The target was the S subunit of a restriction endonuclease from Desulfovibrio, or possibly one domain of it.

Target sequence: MTIPLSRIADIRPGFPFRGRIEEDVTGDALVVQIKDVSREGGPDWPTLTRTRLSGRRPFPFLQDGDILLPIRGGNYFAVHLATVPEPAVAALHFFVLRADTGRVLPAFLAWQLNYGPAQEYFKQVQAGSAQLGLRRADVEQAPVAVPPLEQQARFVELAANIRR

The starting design was a helical minibinder of 73 residues: MSEKEIKKIYKEYLEELKNIVKKYKNNEISFDELIQKLPSALLKYFDKFEDEPEMQKIIFEDTKKAIEEIKKK

Predicted complex (target, then binder):
Amino acid sequence: MTIPLSRIADIRPGFPFRGRIEEDVTGDALVVQIKDVSREGGPDWPTLTRTRLSGRRPFPFLQDGDILLPIRGGNYFAVHLATVPEPAVAALHFFVLRADTGRVLPAFLAWQLNYGPAQEYFKQVQAGSAQLGLRRADVEQAPVAVPPLEQQARFVELAANIRR
Amino acid sequence: MSEKEIKKIYKEYLEELKNIVKKYKNNEISFDELIQKLPSALLKYFDKFEDEPEMQKIIFEDTKKAIEEIKKK
């Protein structure tokens, strides 16, 4: 049995940069861009572009447990940010998912999005769309299984063991 | 759920588990496909045993053992 992603996660867009992201070694934050992540994992934090943010505070900094979902490129994978070591934002072409941890573990949610029913759903949505990429409404409806938290923890353990 | 139905469902799970492992060992599925298929099968059978917590423990341990045997080789 599955439920829509929006019922167990807050979904927000990435930071709305107004143009080219300019490196500034004295800047406010690291920037996670599409090129910095893959299905195999999150960014190599020391290598990320540092930039100065503009606009109204507070800035939408990433937090431990956040999940990044690319919204373009046809290869939709979830990146679990287990630890965010310093102030960082996601670039515009991500959704940032923040799990309701009373219902779902972030690691389990990322696994579900990568290997569960959401993957076939993303393929179907993209095949029926004139535009490349995922809309917020599409992501909100992504199907996720939400078993009891103890079972989720067992899954996370199994998945980690398989990857080692 | 009846004892007969529990045994039938458990046998189905064991057959699916063995098939996934066999395909991986025979290079019929990739490592990425193993990561997808093995936990997904467990989720399916957790759902089939939703009111049978002891069976959920049993199939979890069976899946864990299968992973350990794959990794030994």

The site was largely hydrophobic, built around the target's Trp111, Tyr115, Phe155, Leu158 and Ile162, and the binder met it with its second and third helices. Every structure here was computed, and every outcome came from comparing predicted interfaces, with nothing measured.

## Variant 1: Asn19Lys and Ile35Val

The binder's Asn19, in helix 1, had no stable target contact, while Ile35, in helix 2, rested against the target's Tyr115, Ile162 and Arg163. Together, Asn19Lys and Ile35Val were predicted to be tolerated, with no real gain. Valine kept the same partners and lysine found none, which probably explained the tie. The starting design remained the current lead.

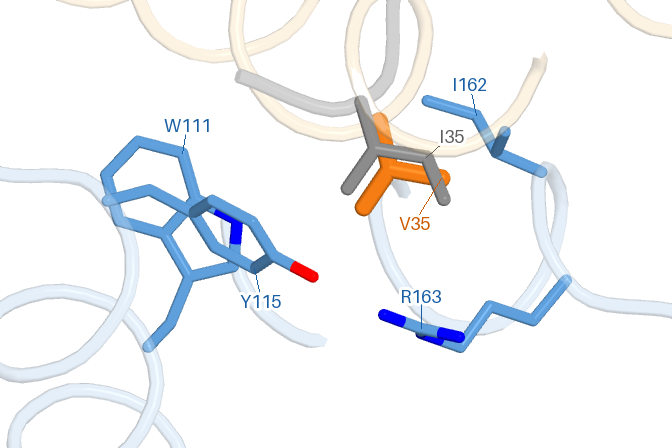
Ile35Val beside the target's Tyr115, Ile162 and Arg163, with the old side chain gray, the new one orange and target residues blue. Each close-up shows one of several predicted models, with close polar atoms joined by dashes; some don't hold up in repeat predictions, and the text doesn't count them.

## Variant 2: Gln36Trp and Ser40Ala

In helix 2, Gln36 leaned on the target's Tyr115, and Ser40 grazed Trp111 and Tyr115. Changing them to tryptophan and alanine was expected to help, and both were carried forward. Tryptophan spread across the target's Trp111, Gln112, Tyr115, Gly116, Pro117 and Phe155, while alanine brushed Phe155. Broader packing may have contributed, but the two changes were not separated.

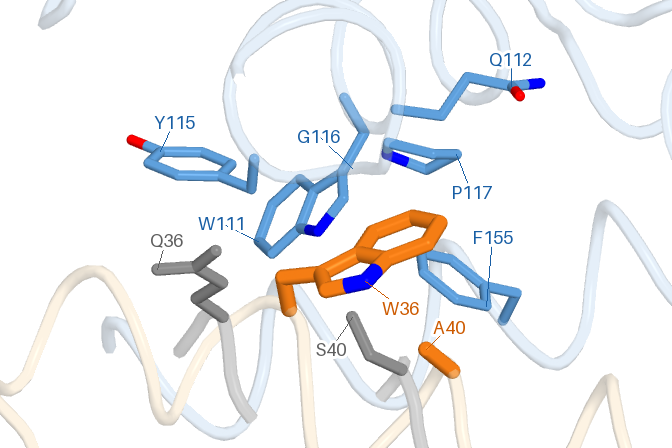
Gln36Trp and Ser40Ala near the target's Trp111, Tyr115 and Phe155.

## Variant 3: Leu14Lys, Asp47Met and Lys65Glu

These changes fell one in each helix, all at positions without a lasting target contact. They brought a predicted gain and entered the current lead. The binder shifted, and of the new residues only Met47 reached the target, at Pro117 and Ala145. Methionine plausibly suited that nonpolar patch better than aspartate, though credit belonged to the set.

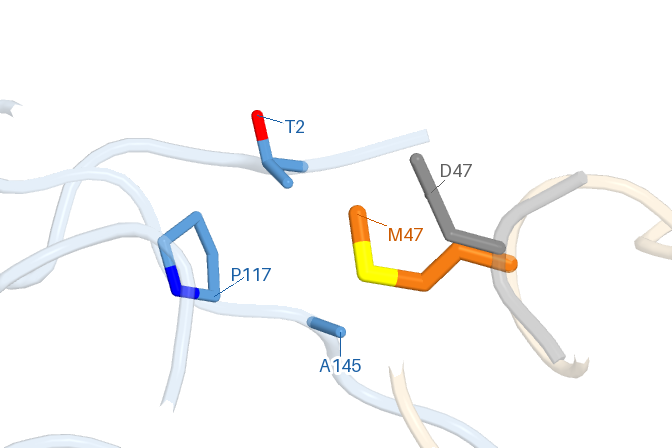
Asp47Met near the target's Pro117 and Ala145, with the old binder laid onto the new pose.

## Variant 4: Phe60Met

Phe60, in helix 3, lay against the target's Arg154, Phe155 and Leu158. Methionine here was predicted to weaken binding and was dropped. It no longer reached Leu158, and the binder's Glu61 lost a salt bridge to Arg154. A flexible chain probably filled this space less well than a broad ring.

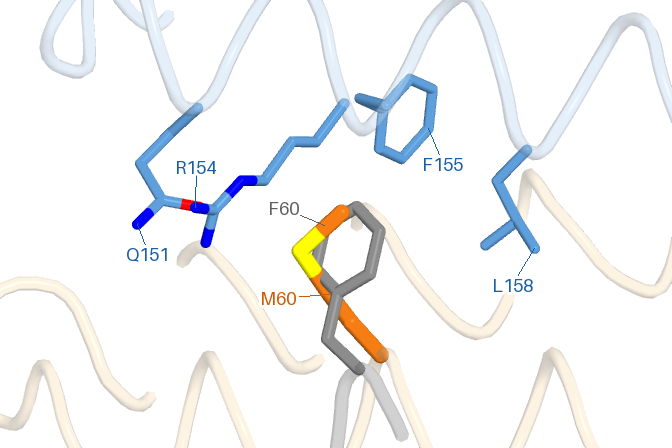
Phe60Met with the target's Arg154, Phe155 and Leu158.

## Variant 5: Pro39Val

Pro39 sat within helix 2, touching the target's Trp111 and Ile162. Valine produced a large predicted gain, making this the current lead. It kept Trp111 and exchanged Ile162 for Leu158 and Ala159. The benefit may have come from that snug fit and from restoring the backbone hydrogen bond that proline denies a helix.

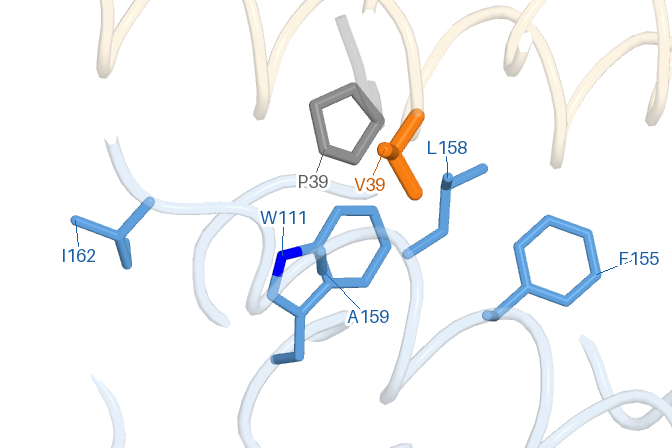
Pro39Val among the target's Trp111, Leu158, Ala159 and Ile162.

## Variant 6: Leu43Asn and Ile67Gly

Leu43, in helix 2, nestled against the target's Phe108, Ala145 and Phe155, while Ile67, in helix 3, skimmed Leu158 and Asn161. The two changes were expected to hurt badly, and neither was kept. Asparagine met the target's Pro147 and Phe155, and glycine just reached Ile162. A polar amide in greasy surroundings and a loosened helix were both plausible causes.

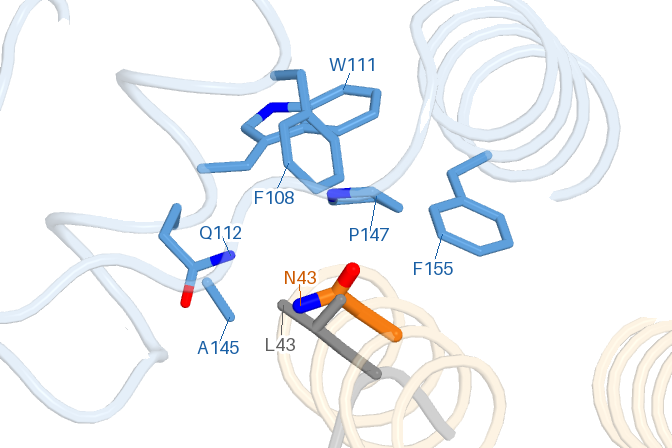
Leu43Asn near the target's Phe108, Ala145, Pro147 and Phe155.

## Variant 7: Phe31Val

Phe31, in helix 2, covered the target's Ile162 and Arg163. With valine came a large predicted loss, so phenylalanine stayed. Valine held no regular contact, apparently being too short to span the gap, and the binder's Ile35 also came away from the target's Ala159.

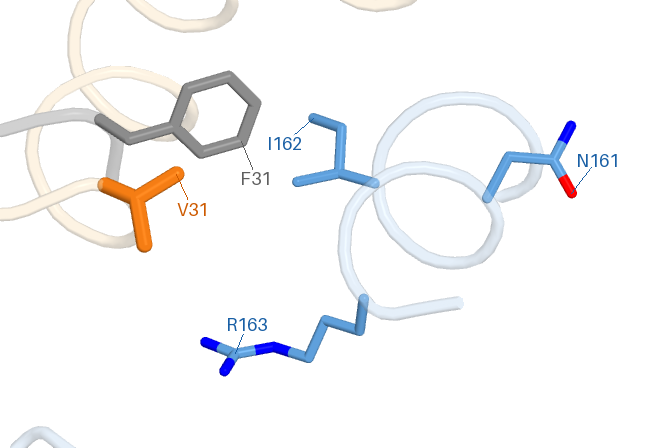
Phe31Val with the target's Asn161, Ile162 and Arg163.

## Variant 8: Leu43Ile

The binder's Leu43, still against the target's Phe108, Ala145 and Phe155, became its isomer. This was predicted to be very damaging and was set aside. Isoleucine touched Trp111 in place of Ala145, and the binder's Met47 lost Ala145 too. Since isoleucine is similarly greasy but branches nearer the backbone, shape seemed to matter here.

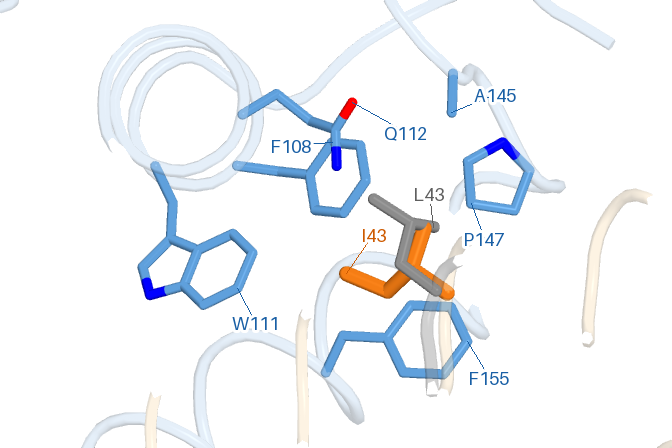
Leu43Ile among the target's Phe108, Trp111, Ala145 and Phe155.

## Variant 9: Leu42Glu

Leu42, in helix 2, pressed on the target's Phe155. Glutamate was predicted to weaken binding sharply, and the current lead stood. The binder could not be placed reliably, leaving no contacts to interpret, although burying a charge beside an aromatic ring would probably be costly.

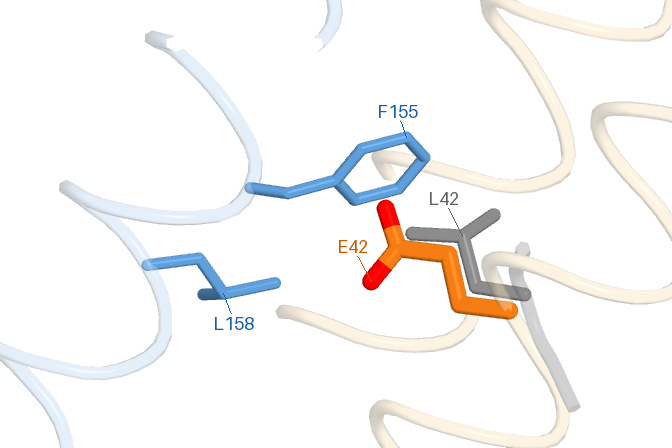
Leu42Glu with the target's Phe155 and Leu158.

## Variant 10: Leu42Gly

Next the same leucine, beside the target's Phe155, became glycine. The predicted loss was again large, and leucine was retained. Glycine made only glancing contact with Phe155, and the binder's Phe46 parted from the target's Pro147. Together, the two variants suggested a need for hydrophobic bulk at position 42.

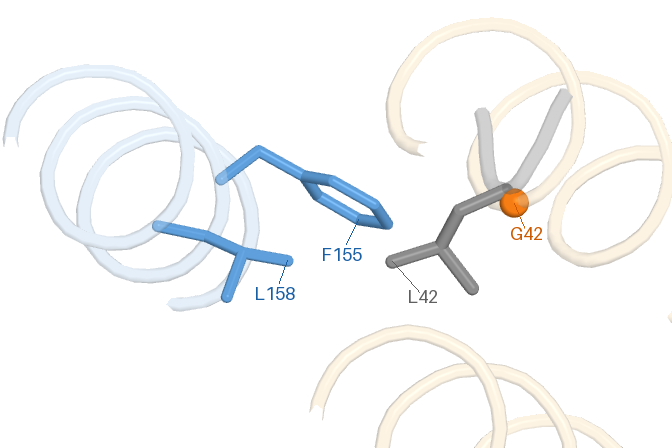
Leu42Gly with the target's Phe155 and Leu158.

## Variant 11: Ile67Ser

Ile67, in helix 3, only brushed the target's Leu158 and Asn161. Serine was expected to hurt considerably and was not adopted. It touched the target's Ile162, but the binder's Ile35, Val39 and Met47 lost Ala159, Leu158 and Pro147, respectively. Isoleucine may have braced the binder's helices in a way that neither serine nor glycine could.

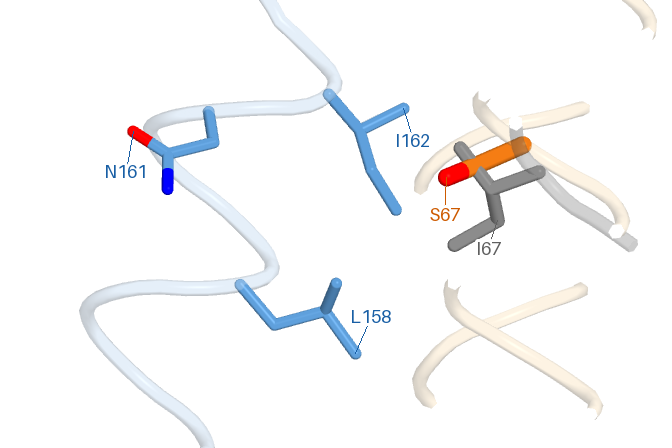
Ile67Ser near the target's Leu158, Asn161 and Ile162.

## Variant 12: Lys73Glu

Lys73, at the binder's C-terminus, had no consistent target partner. Reversing its charge was predicted to be advantageous, and glutamate joined the current lead. It had no partner either, though the binder's Glu50 gained a hydrogen bond to the backbone of the target's Met1. The contacts offered no direct explanation.

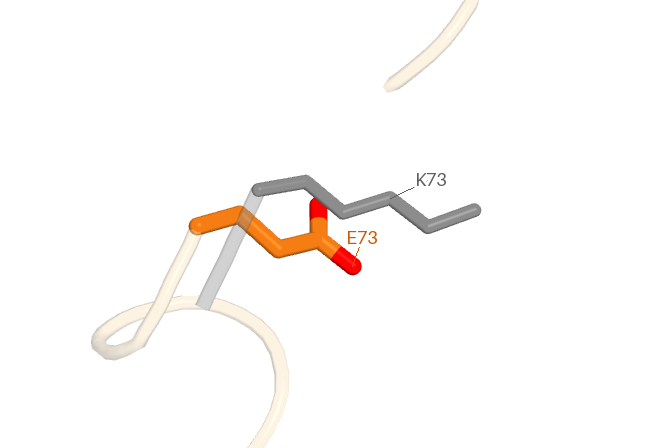
Lys73Glu, with no target residue close enough to be drawn.

## Variant 13: Val39Ile and Lys71His

The binder's Val39 fitted against the target's Trp111, Leu158 and Ala159, and Lys71, in helix 3, hydrogen-bonded to Asn161. A large predicted loss ruled this pair of changes out. Isoleucine added the target's Ile162, while the binder's Phe31 lost it. Histidine gave up the hydrogen bond and merely grazed the target's Arg164. Either crowding or the missing bond could have been responsible.

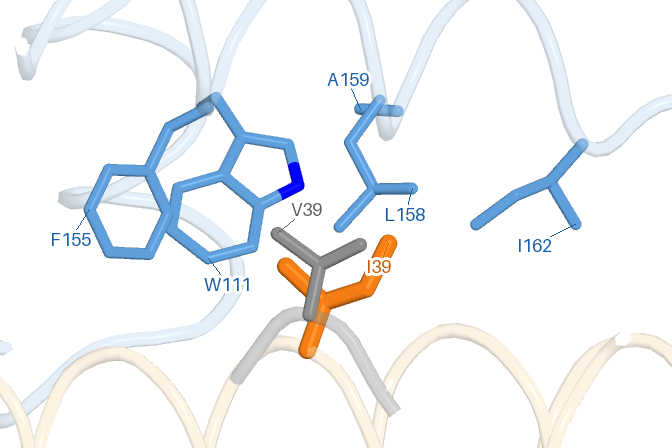
Val39Ile among the target's Trp111, Leu158, Ala159 and Ile162.

## Variant 14: Phe31Ile, Ile35Val and Glu50Trp

The binder's Phe31 lay on the target's Ile162 and Arg163, and Ile35 on Ala159 and Asn161, while Glu50, in a loop, bonded to the backbone of Met1. The three changes were predicted to be highly damaging and were discarded. No trustworthy pose emerged. Losing the ring at position 31 was a reasonable suspect, given Phe31Val, but blame could not be assigned.

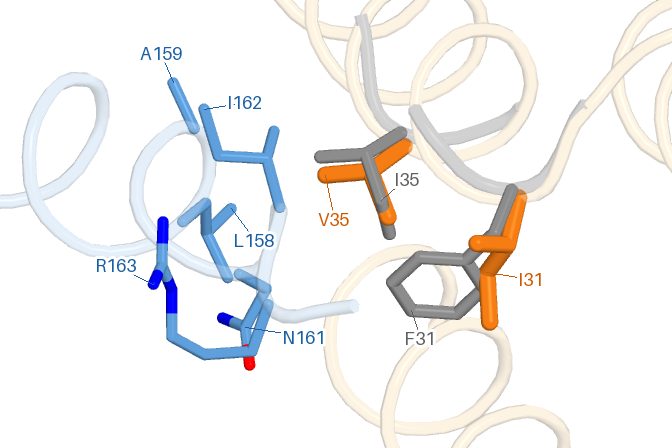
Phe31Ile and Ile35Val laid onto the earlier pose, near the target's Ala159, Asn161, Ile162 and Arg163.

## Variant 15: Trp36Gln

By now the binder's Trp36 rested only on the target's Tyr115. Returning it to glutamine was predicted to strengthen binding, and this became the current lead, with Ala40 retained. Glutamine kept Tyr115 and hydrogen-bonded to the target's Trp111 and the backbone of Ala159. It had made neither bond at the start, so the intervening changes and shift in pose had probably brought those partners within reach.

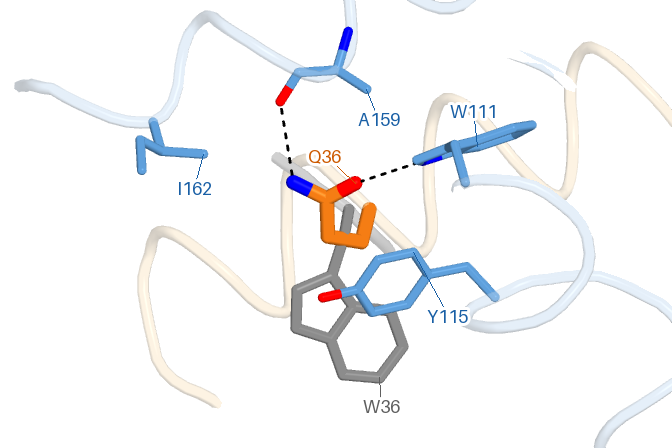
Trp36Gln beside the target's Trp111, Tyr115 and Ala159.

## Variant 16: Tyr24Trp, Val39Met and Leu43Ala

Tyr24, in helix 1, hydrogen-bonded to the target's Arg164. The binder's Val39 and Leu43 shared the target's Trp111 and Phe155, with valine extending toward Ala159 and leucine toward Phe108. Changing all three was expected to hurt greatly, so none was kept. The binder shifted, tryptophan lost the bond, methionine held only Trp111, and alanine scarcely reached Phe155. Any of these losses might have mattered.

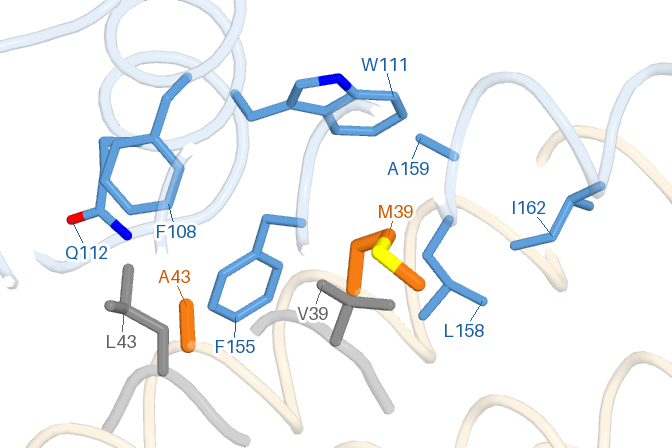
Val39Met and Leu43Ala near the target's Phe108, Trp111, Phe155 and Leu158.

## Variant 17: Phe31Lys, Val39Tyr and Leu42Tyr

Along helix 2, Phe31 touched the target's Ile162 through Arg164, Val39 sat among Trp111, Phe155, Leu158 and Ala159, and Leu42 met Phe155. This variant carried a heavy predicted loss and went no further. The binder docked differently, with lysine off the target and both tyrosines on its Trp111 and Ile162. The larger rings may not have fitted the old pose, and losing Phe31 probably added to the cost.

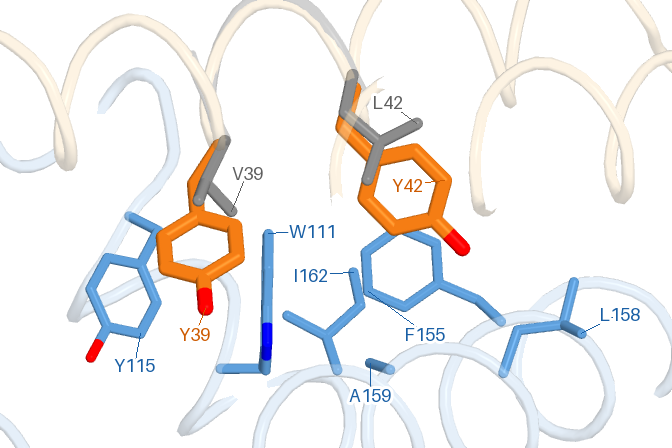
Val39Tyr and Leu42Tyr near the target's Trp111, Tyr115, Phe155 and Ile162, with the old binder laid onto the new pose.

## Variant 18: Phe60Leu

The binder's Phe60 still spanned the target's Arg154, Phe155 and Leu158. Leucine was predicted to weaken binding markedly and was rejected. In a shifted pose it touched Leu158 and Ile162, while the binder's Phe31 and Asp32 lost Ile162. As with methionine, a nonaromatic side chain seemed unable to replace the ring.

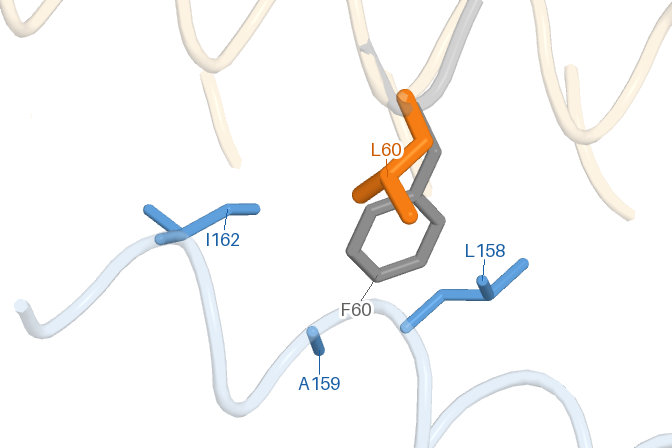
Phe60Leu near the target's Leu158, Ala159 and Ile162, with the old binder laid onto the new pose.

## The resulting design

The best design overall was variant 15: MSEKEIKKIYKEYKEELKNIVKKYKNNEISFDELIQKLVAALLKYFMKFEDEPEMQKIIFEDTKEAIEEIKKE

It carried Leu14Lys, Pro39Val, Ser40Ala, Asp47Met, Lys65Glu and Lys73Glu. Its interface was confidently modelled, and its predicted gain over the start was large.

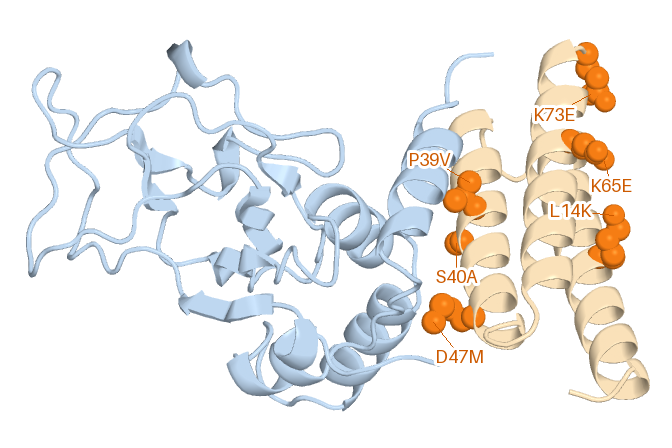
The final complex, with the target pale blue, the binder pale orange and side chains that differ from the start as orange spheres.

## What the predictions favored

The predictions favored a closely fitted hydrophobic face over the target's Trp111, Phe155 and Leu158. On the binder, that meant a compact valine at 39 and leucines at 42 and 43, flanked by phenylalanines at 31 and 60. Isoleucine was preferred at 67 despite its light contact. The binder's Phe46 and Met47 extended the face toward the target's Pro147, though neither was tested alone.

Hydrogen bonds bordered this core, from the binder's Gln36 to the target's Trp111 and Ala159, from Tyr24 to Arg164, and from Lys71 to Asn161. Only glutamine's benefit was isolated, and it appeared to depend on the surrounding design.

The predictions argued against proline at 39, charge or glycine at 42, early branching at 43, serine at 67, and giving up either phenylalanine ring. Larger residues at 39 also fared poorly, though always alongside other changes. At the core positions, a side chain appeared to need a matching shape as well as hydrophobicity.